Designing an antibody against replication factor A protein 3

Our target was replication factor A protein 3 from the Dothideomycetidae fungi, the small subunit of a complex that binds single-stranded DNA.

Its sequence: MSEATPRITAPYLEQFSHRTVRILGKVRQIRGEMATIEAGGKIDLHLNKDCHLQNNHAFEFIGKVQQDLSVRVLASTDLGPEGSIDFNAIEAVVDATHRYHEIFYAKDE

The site was a largely hydrophobic helical surface, together with the loop leading into it and some neighbouring strands. Facing it was an antibody Fv.

The starting heavy and light chains: VH: EVQLVQSGAEVKKPGSSVKVSCKASGGIFGSYRISWVRQAPGQGLEWMGGIIPLPDSTNYAQKFQGRVTITADESTSTAYMELSSLRSEDTAVYYCARSDILDLLSLNGLDSWGQGTLVTVSS VL: NFMLTQPHSVSESPGKTVTISCTRSSGSIGDAFVYWYQQRPGSAPTTVIYRYDKRPSGVPDRFSGSIDSSSNSASLTISGLKTEDEADYYCQSYDSSLSTFVFGGGTKLTVL

Predicted structure:
Amino acid sequence: MSEATPRITAPYLEQFSHRTVRILGKVRQIRGEMATIEAGGKIDLHLNKDCHLQNNHAFEFIGKVQQDLSVRVLASTDLGPEGSIDFNAIEAVVDATHRYHEIFYAKDE
Amino acid sequence: EVQLVQSGAEVKKPGSSVKVSCKASGGIFGSYRISWVRQAPGQGLEWMGGIIPLPDSTNYAQKFQGRVTITADESTSTAYMELSSLRSEDTAVYYCARSDILDLLSLNGLDSWGQGTLVTVSS
Amino acid sequence: NFMLTQPHSVSESPGKTVTISCTRSSGSIGDAFVYWYQQRPGSAPTTVIYRYDKRPSGVPDRFSGSIDSSSNSASLTISGLKTEDEADYYCQSYDSSLSTFVFGGGTKLTVL
């Protein structure tokens, strides 16, 4: 199955510079139009006015990776309490999708 | 959509081991957590452990640590649960069940279950 | 490290409403989603509620889920009881600190 918007974690930011990505993260700090999240590492976000972040919740962001490796947010989705989410498992599977591309992206489908 | 088919019933002697298979069809097996849940006669559901096949990450309930081994073969989309040093109280139906780790809206639910495998341990 | 406690059994007449509780022993019920499974005799469990209060496709709307922070519990409510609802019901949540799944002890529902 092909993905139009790849899911990444912080270690992949440089590889995906200037591309639109999906990032699962925990909100650590909100400063005006900026936020910092934890997603296998620290990621700085440029928020838009439709972002309504909530402490102690996990969010999935769709955004464009900037040249300075910050991410300009296009959309955000509240995934609920962060305790409901196995971040270690998700981060490991995301890493596997980049290491083992043929397994996760079938050519004939 | 996703189907889980388990190996057939087994009769085992105390002290031996059993290995139950769980073959998944549909979806992307590498993103699943395959959990093993057992149920002794007249008793409740008991989570034993689970595996994420890639990157081959396992977790076990403390009660079963050291006796249970859960493995997966991504190429055949099959998970296995092996329980060693069997005792009569290990007589139970053993289920496999699935969570899709990349389906962030379903999150840690067991949304597909195998049919169950009866393991009888008799002296 | 938390436990989920359910009543051992509940019973009610056809057409009536029953509520099955699932009480979390430590931490908050709001810290992790609760799932509900129905298990009819001789069958594998099936999901009737996910993520506290959502119904999978095919589950009748007479099944509903809720949580109550003051009692630190989740509840499964079945209205308009039918004889086919006679089953065992389990709640389940996730312990992120241990990466483990936690089941309640189960509740036998009898429809008289």
């Amino acid at each position: 199955m092909s993905e139009a918007t790849p899911r990444i974690t912080a270690p992949y930011l440089e590889q995906f510079s200037h591309r639109t990505v999906r990032i699962l993260g925990k909100v650590r700090q909100i400063r005006g139009e900026m936020a910092t999240i934890e997603a296998g590492g620290k990621i700085d976000l440029h928020l838009n006015k439709d972002c309504h972040l909530q402490n102690n919740h996990a969010f999935e962001f769709i955004g464009k990776v900037q040249q300075d490796l910050s991410v300009r947010v296009l959309a955000s989705t509240d995934l609920g309490p962060e305790g409901s989410i196995d971040f270690n498992a998700i981060e490991a599977v995301v890493d596997a999708t980049h290491r083992y591309h043929e397994i996760f992206y079938a050519k004939d489908e | 959509e996703v189907q889980l088919v388990q190996s057939g019933a087994e009769v085992k002697k105390p002290g031996s081991s059993v290995k139950v298979s769980c073959k998944a069809s549909g979806g992307i097996f590498g993103s699943y957590r395959i959990s093993w849940v057992r149920q002794a006669p007249g008793q409740g559901l008991e989570w034993m452990g689970g595996i994420i096949p890639l990157p081959d990450s396992t977790n076990y309930a403390q009660k079963f640590q050291g006796r249970v081994t859960i493995t997966a073969d991504e190429s055949t989309s099959t998970a296995y649960m092996e329980l060693s040093s069997l005792r009569s109280e290990d007589t139970a139906v053993y289920y496999c069940a699935r969570s899709d780790i990349l389906d962030l809206l379903s999150l840690n639910g067991l949304d597909s279950w195998g049919q169950g495998t009866l393991v009888t341990v008799s002296s | 490290n938390f436990m989920l406690t359910q009543p051992h059994s509940v019973s009610e007449s056809p057409g009536k409403t029953v509520t099955i509780s699932c009480t979390r022993s430590s931490g908050s019920i709001g810290d992790a989603f609760v799932y509900w499974y129905q298990q009819r005799p001789g069958s594998a469990p099936t999901t009737v509620i996910y993520r506290y209060d959502k119904r999978p496709s095919g589950v009748p709307d007479r099944f509903s889920g809720s949580i109550d922070s003051s009692s630190n519990s989740a509840s499964l409510t079945i209205s308009g009881l039918k004889t086919e609802d006679e089953a065992d019901y389990y709640c389940q949540s996730y312990d992120s600190s241990l990466s483990t799944f936690v089941f309640g002890g189960g509740t036998k529902l009898t429809v008289l």

At the outset, the heavy-chain loops covered target A89, I90, A92, V93 and F104, and heavy R33 formed a salt bridge with target D86. The light chain met the target loop at S84 and D86. Numbering here runs sequentially along each chain.

Every structure and outcome you will meet was computed, and none was measured. Each variant was compared with the best design so far, which I will call the reference.

1. Light F33R + Y94H outperformed the starting design in silico and became the reference. In CDR-L1, the phenylalanine had rested against target S84 with a backbone hydrogen bond, whereas arginine only grazed target L79 and I85. In CDR-L3, histidine stayed against target D86 without the tyrosine's hydrogen bond. The heavy chain shifted too, gaining contact with target A96 and V93 through CDR-H2 while giving up some with I103 and A89. The local changes did not explain the gain, and neither mutation could be credited alone.

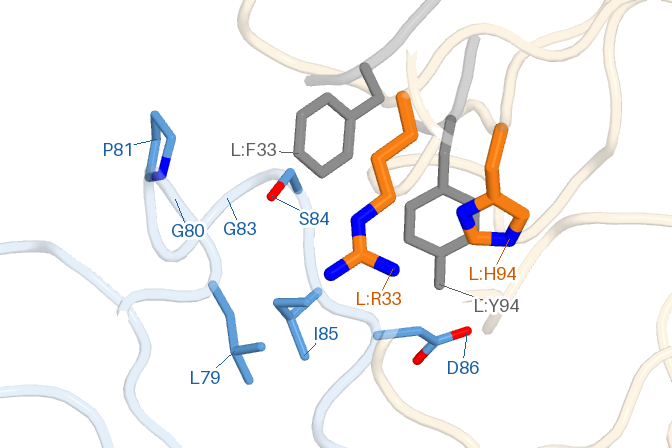
Light F33R + Y94H near target L79, S84, I85 and D86, with old side chains gray, new ones orange and target residues blue. Here and below, any dashes link polar atoms that lie close in one sampled model; the discussion ignores those that don't recur across predictions.

2. With heavy L105W + light S96D, computed binding went down. The tryptophan in CDR-H3 reached target T77, where leucine had merely brushed L79, but heavy L104 lost target I90. In CDR-L3, aspartate gave up the serine's hydrogen bond to the backbone of target G83. A negative charge may have suited this acidic loop poorly, though either mutation could have been responsible.

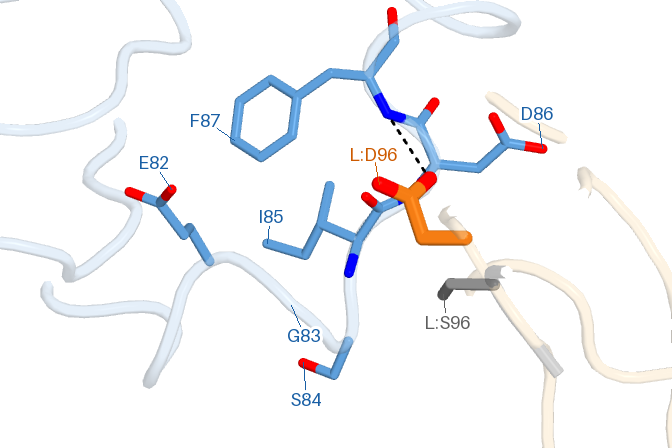
Light S96D beside the target stretch from E82 to F87.

3. Heavy I101F made a poorer predicted binder. This CDR-H3 isoleucine had lain against target I90 and V93. Phenylalanine kept V93 but traded I90 for A89, and heavy L104 also came away from I90. The larger ring probably disturbed how the loop sat on the helix.

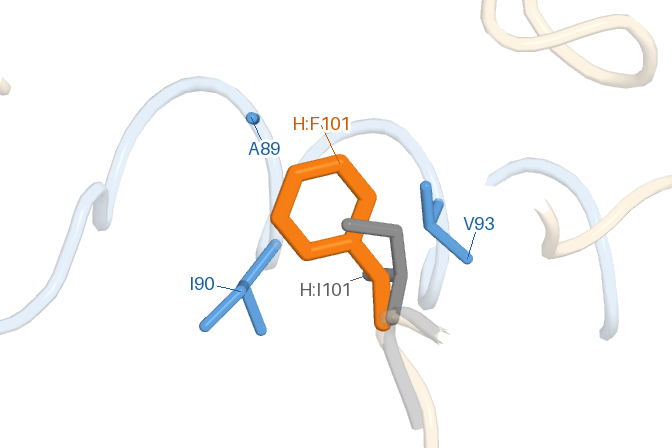
Heavy I101F with target A89, I90 and V93.

4. Predicted affinity was lower for heavy P55M + N108Q. Methionine in CDR-H2 met target A92 and V93 as proline had, and glutamine in CDR-H3 stayed at the fringe of target S84. Heavy L107, however, lost target I85. That loss, or the greater flexibility of the new residues, may have been the cost.

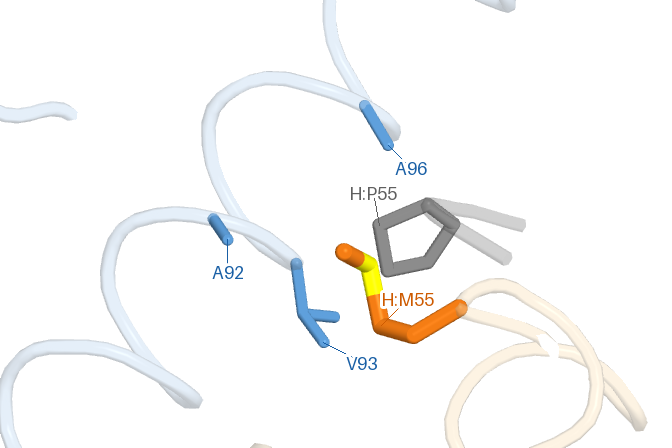
Heavy P55M with target A92, V93 and A96.

5. Heavy I28F left computed binding about the same, so the reference stood. The isoleucine in CDR-H1 had leaned on target F104, while phenylalanine only skimmed target T97. Apparently, that particular contact with F104 was dispensable.

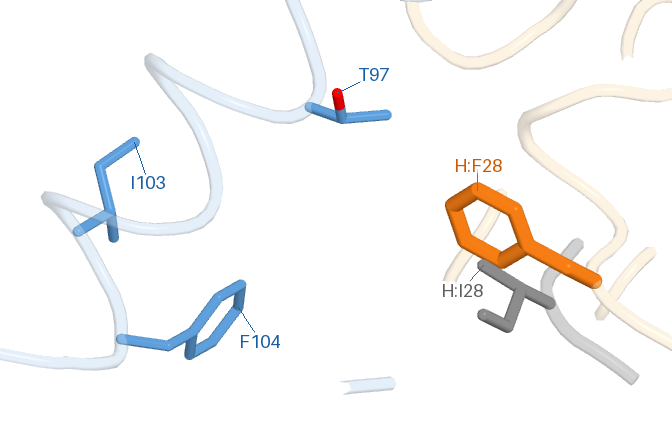
Heavy I28F near target T97, I103 and F104.

6. Light D31H + R33Y performed on a par with the reference in silico and was not kept. Both CDR-L1 positions had been marginal contacts. Now histidine settled against target G83 and tyrosine against G80, P81 and S84, each with a backbone hydrogen bond. Meanwhile, heavy L104 and L107 lost target I90, and heavy L102 lost its backbone hydrogen bond to target R7. Gains along the loop may have been cancelled by those losses.

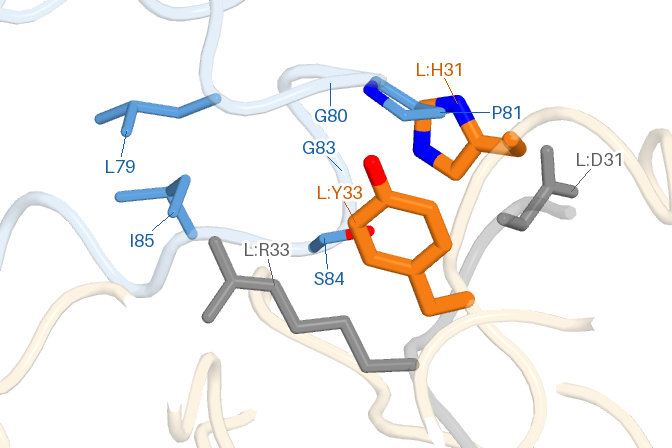
Light D31H + R33Y along target G80, P81, G83 and S84.

7. Heavy L54Y + light R51D brought no clear change in predicted affinity and was set aside. In CDR-H2, tyrosine kept target A96 and exchanged F104 for Y100. In CDR-L2, aspartate lost the arginine's faint contact with target D78. Heavy P55 also slipped off target V93, and heavy L107 off I85 and I90. The contacts did not reveal why this cost so little.

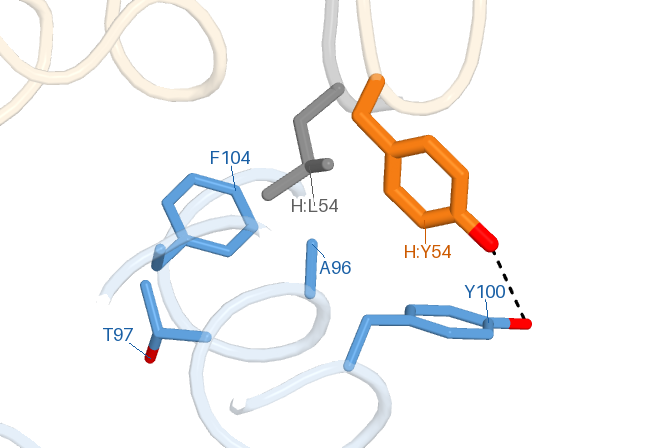
Heavy L54Y among target A96, Y100 and F104.

8. Heavy P55F underperformed the reference in silico by a wide margin. Proline had fitted against target A92 and V93, but with phenylalanine the antibody could not be placed reliably on the target. There were no trustworthy new contacts to read, although a plausible inference was that a bulky ring had too little room so close to the helix.

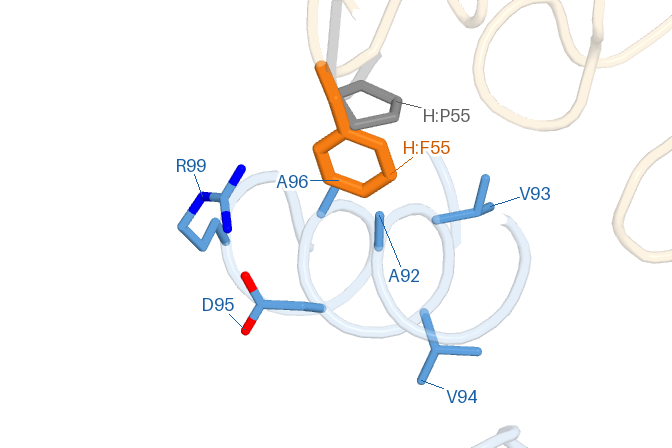
Heavy P55F laid onto the reference pose, near target A92, V93, A96 and R99.

9. For light R51N, computed binding was essentially unchanged, and arginine stayed. It had only just reached target D78, and asparagine found no consistent partner. This CDR-L2 position seemed to contribute little in that reference.

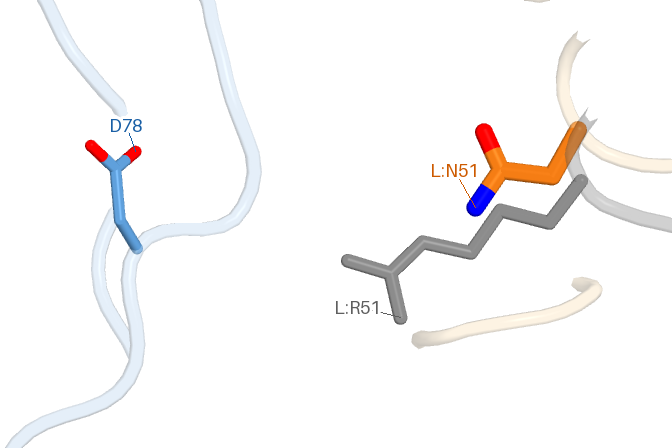
Light R51N and target D78.

10. Light S96Y was expected to reduce affinity. Serine's hydrogen bond to the backbone of target G83 gave way to one with the backbone of S84, and the tyrosine lay against both residues. So a broader contact did not help. Since the aspartate in variant 2 had also lost the G83 bond, a small hydrogen-bond donor seemed the better match here.

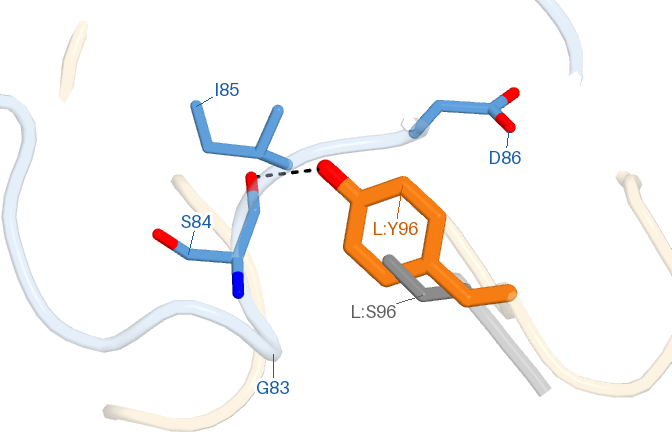
Light S96Y beside target G83, S84, I85 and D86.

11. Heavy P55F + light D31T gave a far poorer predicted binder. Proline had contacted target A92 and V93, and aspartate had lightly touched G83 and S84, but the variant yielded no dependable binding arrangement. Heavy P55F had done the same alone, which made it the likely cause and left the threonine's effect unknown.

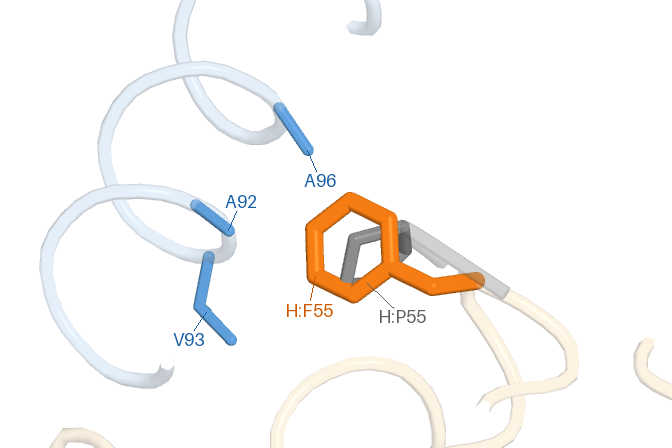
Heavy P55F with target A92, V93 and A96.

12. Computed binding went down sharply with heavy L102D + light H94N. The aspartate in CDR-H3 kept the backbone hydrogen bond to target R7 and added salt bridges with R7 and R22, but the leucine's contact with target V93 disappeared. Asparagine, for its part, lost the histidine's contact with target D86. Burying a charge means stripping away its water, and the salt bridges may not have repaid that and the lost packing. The two mutations were not tested separately.

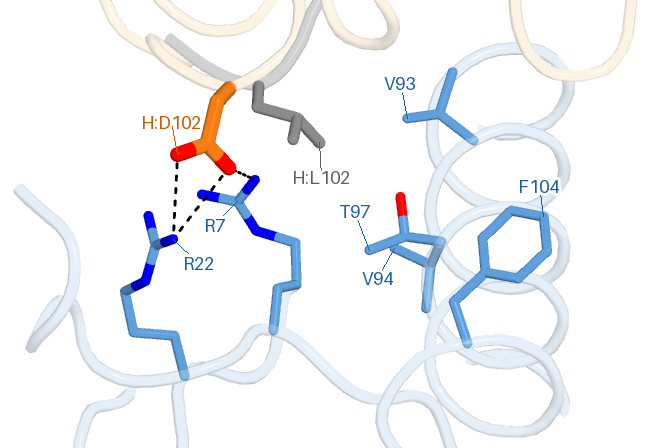
Heavy L102D with target R7, R22 and V93.

13. Light D31H, on its own, roughly matched the reference in predicted affinity and was not carried forward. Where aspartate had hovered near target G83 and S84, histidine met P81 and made a backbone-to-backbone hydrogen bond with S84. As in variant 6, closer contact between CDR-L1 and this loop brought no net benefit.

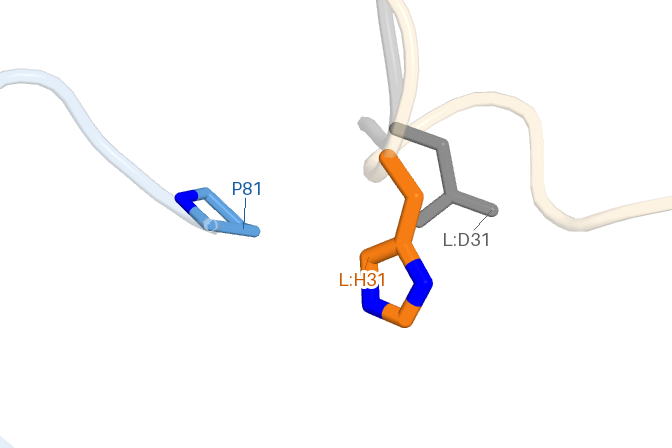
Light D31H and target P81.

14. Heavy S31I was expected to enhance affinity, and this variant became the reference. Serine in CDR-H1 had scarcely reached target V93 and F104, whereas isoleucine nestled against both. Light H94 also gained a hydrogen bond to target D86. Here a single mutation earned the credit, probably because a branched, nonpolar side chain covered hydrophobic surface that serine had left open.

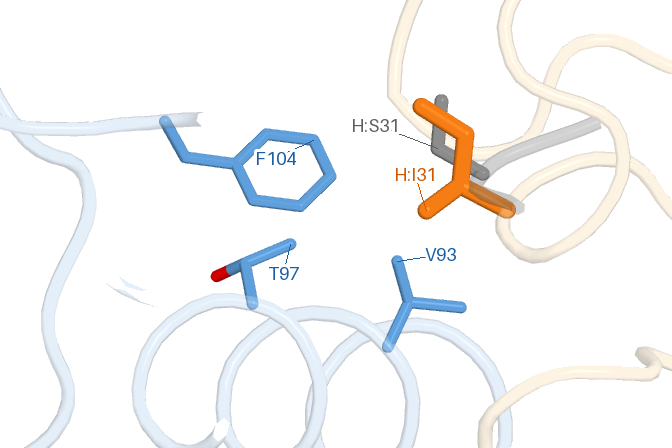
Heavy S31I with target V93, T97 and F104.

15. Predicted affinity was much lower with heavy R33Y + I101R. Heavy R33 in CDR-H1 had supplied the salt bridge to target D86, and heavy I101 had covered target I90 and V93. No reliable complex emerged for the variant. Removing a paired charge while introducing another over hydrophobic surface plausibly did the damage, though the share of each was unknown.

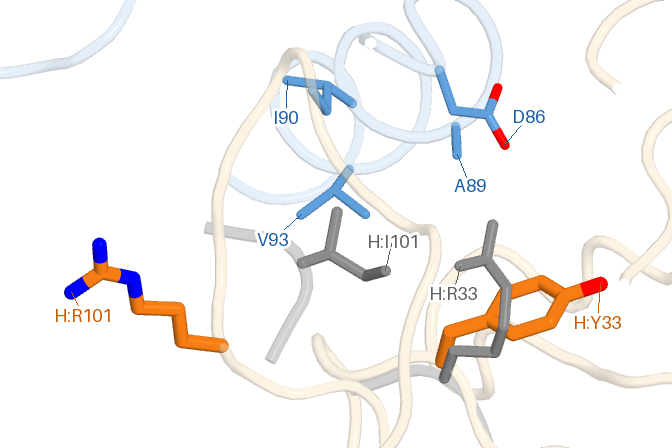
Heavy R33Y + I101R laid onto the reference pose, near target D86, A89, I90 and V93.

16. Heavy P55I + L107H produced a better predicted binder and was adopted. In this reference, proline had touched target A92 and A96, while isoleucine lay against A92 and V93. In CDR-H3, histidine retained the leucine's contacts with target I85 and I90 and added D86, hydrogen-bonding to its backbone. Heavy L102 gained target I90 as heavy I101 lost it, light R51 bonded to the backbone of target D78, and heavy I52 left target A89 and V93. Histidine may have suited this boundary between polar loop and hydrophobic helix, but neither mutation was isolated.

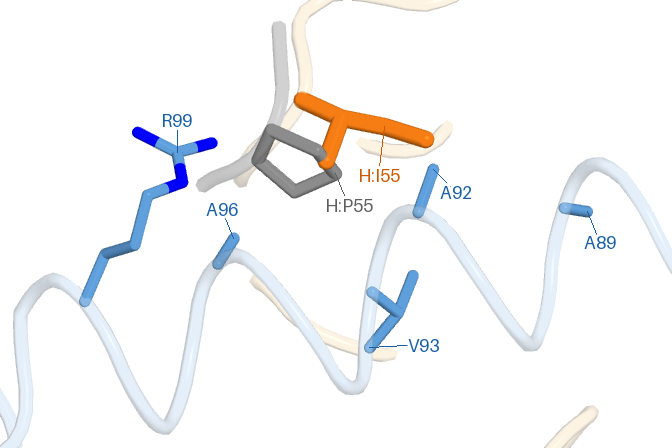
Heavy P55I with target A89, A92, V93 and A96.

That last variant was the best overall. It carried heavy S31I + P55I + L107H and light F33R + Y94H, and it far outperformed the starting design in silico, with a confidently predicted interface.

Its sequences: VH: EVQLVQSGAEVKKPGSSVKVSCKASGGIFGIYRISWVRQAPGQGLEWMGGIIPLIDSTNYAQKFQGRVTITADESTSTAYMELSSLRSEDTAVYYCARSDILDLLSHNGLDSWGQGTLVTVSS VL: NFMLTQPHSVSESPGKTVTISCTRSSGSIGDARVYWYQQRPGSAPTTVIYRYDKRPSGVPDRFSGSIDSSSNSASLTISGLKTEDEADYYCQSHDSSLSTFVFGGGTKLTVL

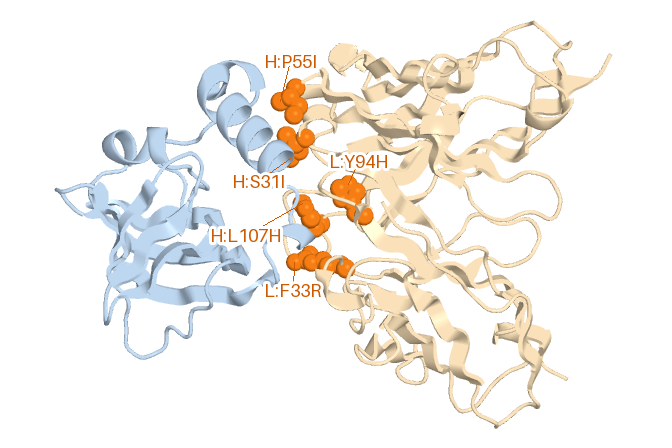
The whole final complex, with the target pale blue, the binder pale orange and side chains that differ from the start as orange spheres.

So what did this target want from a binder? The predictions favored aliphatic side chains over its hydrophobic face. Heavy I31, L54, I55, I101 and L102 together covered target A89, I90, A92, V93, A96 and F104, while heavy L104 reached the strands at target L24, E60 and L79. The clearest single gain came from isoleucine at heavy 31.

Around the target loop, they favored well-placed polar groups: the positive charge of heavy R33 paired with target D86, histidines at heavy 107 and light 94 beside that same aspartate, and the small light S96 bonded to the backbone of target G83. Light R33 and R51 also reached target backbone in the final model, although both had tolerated replacement earlier.

And they argued against aromatic bulk at heavy 55, heavy 101 and light 96. Less certainly, because those mutations came in pairs, they disfavored charges at heavy 101 and 102 and the loss of the salt bridge to target D86. Added contacts alone did not ensure higher predicted affinity, so each had to be weighed against what it displaced.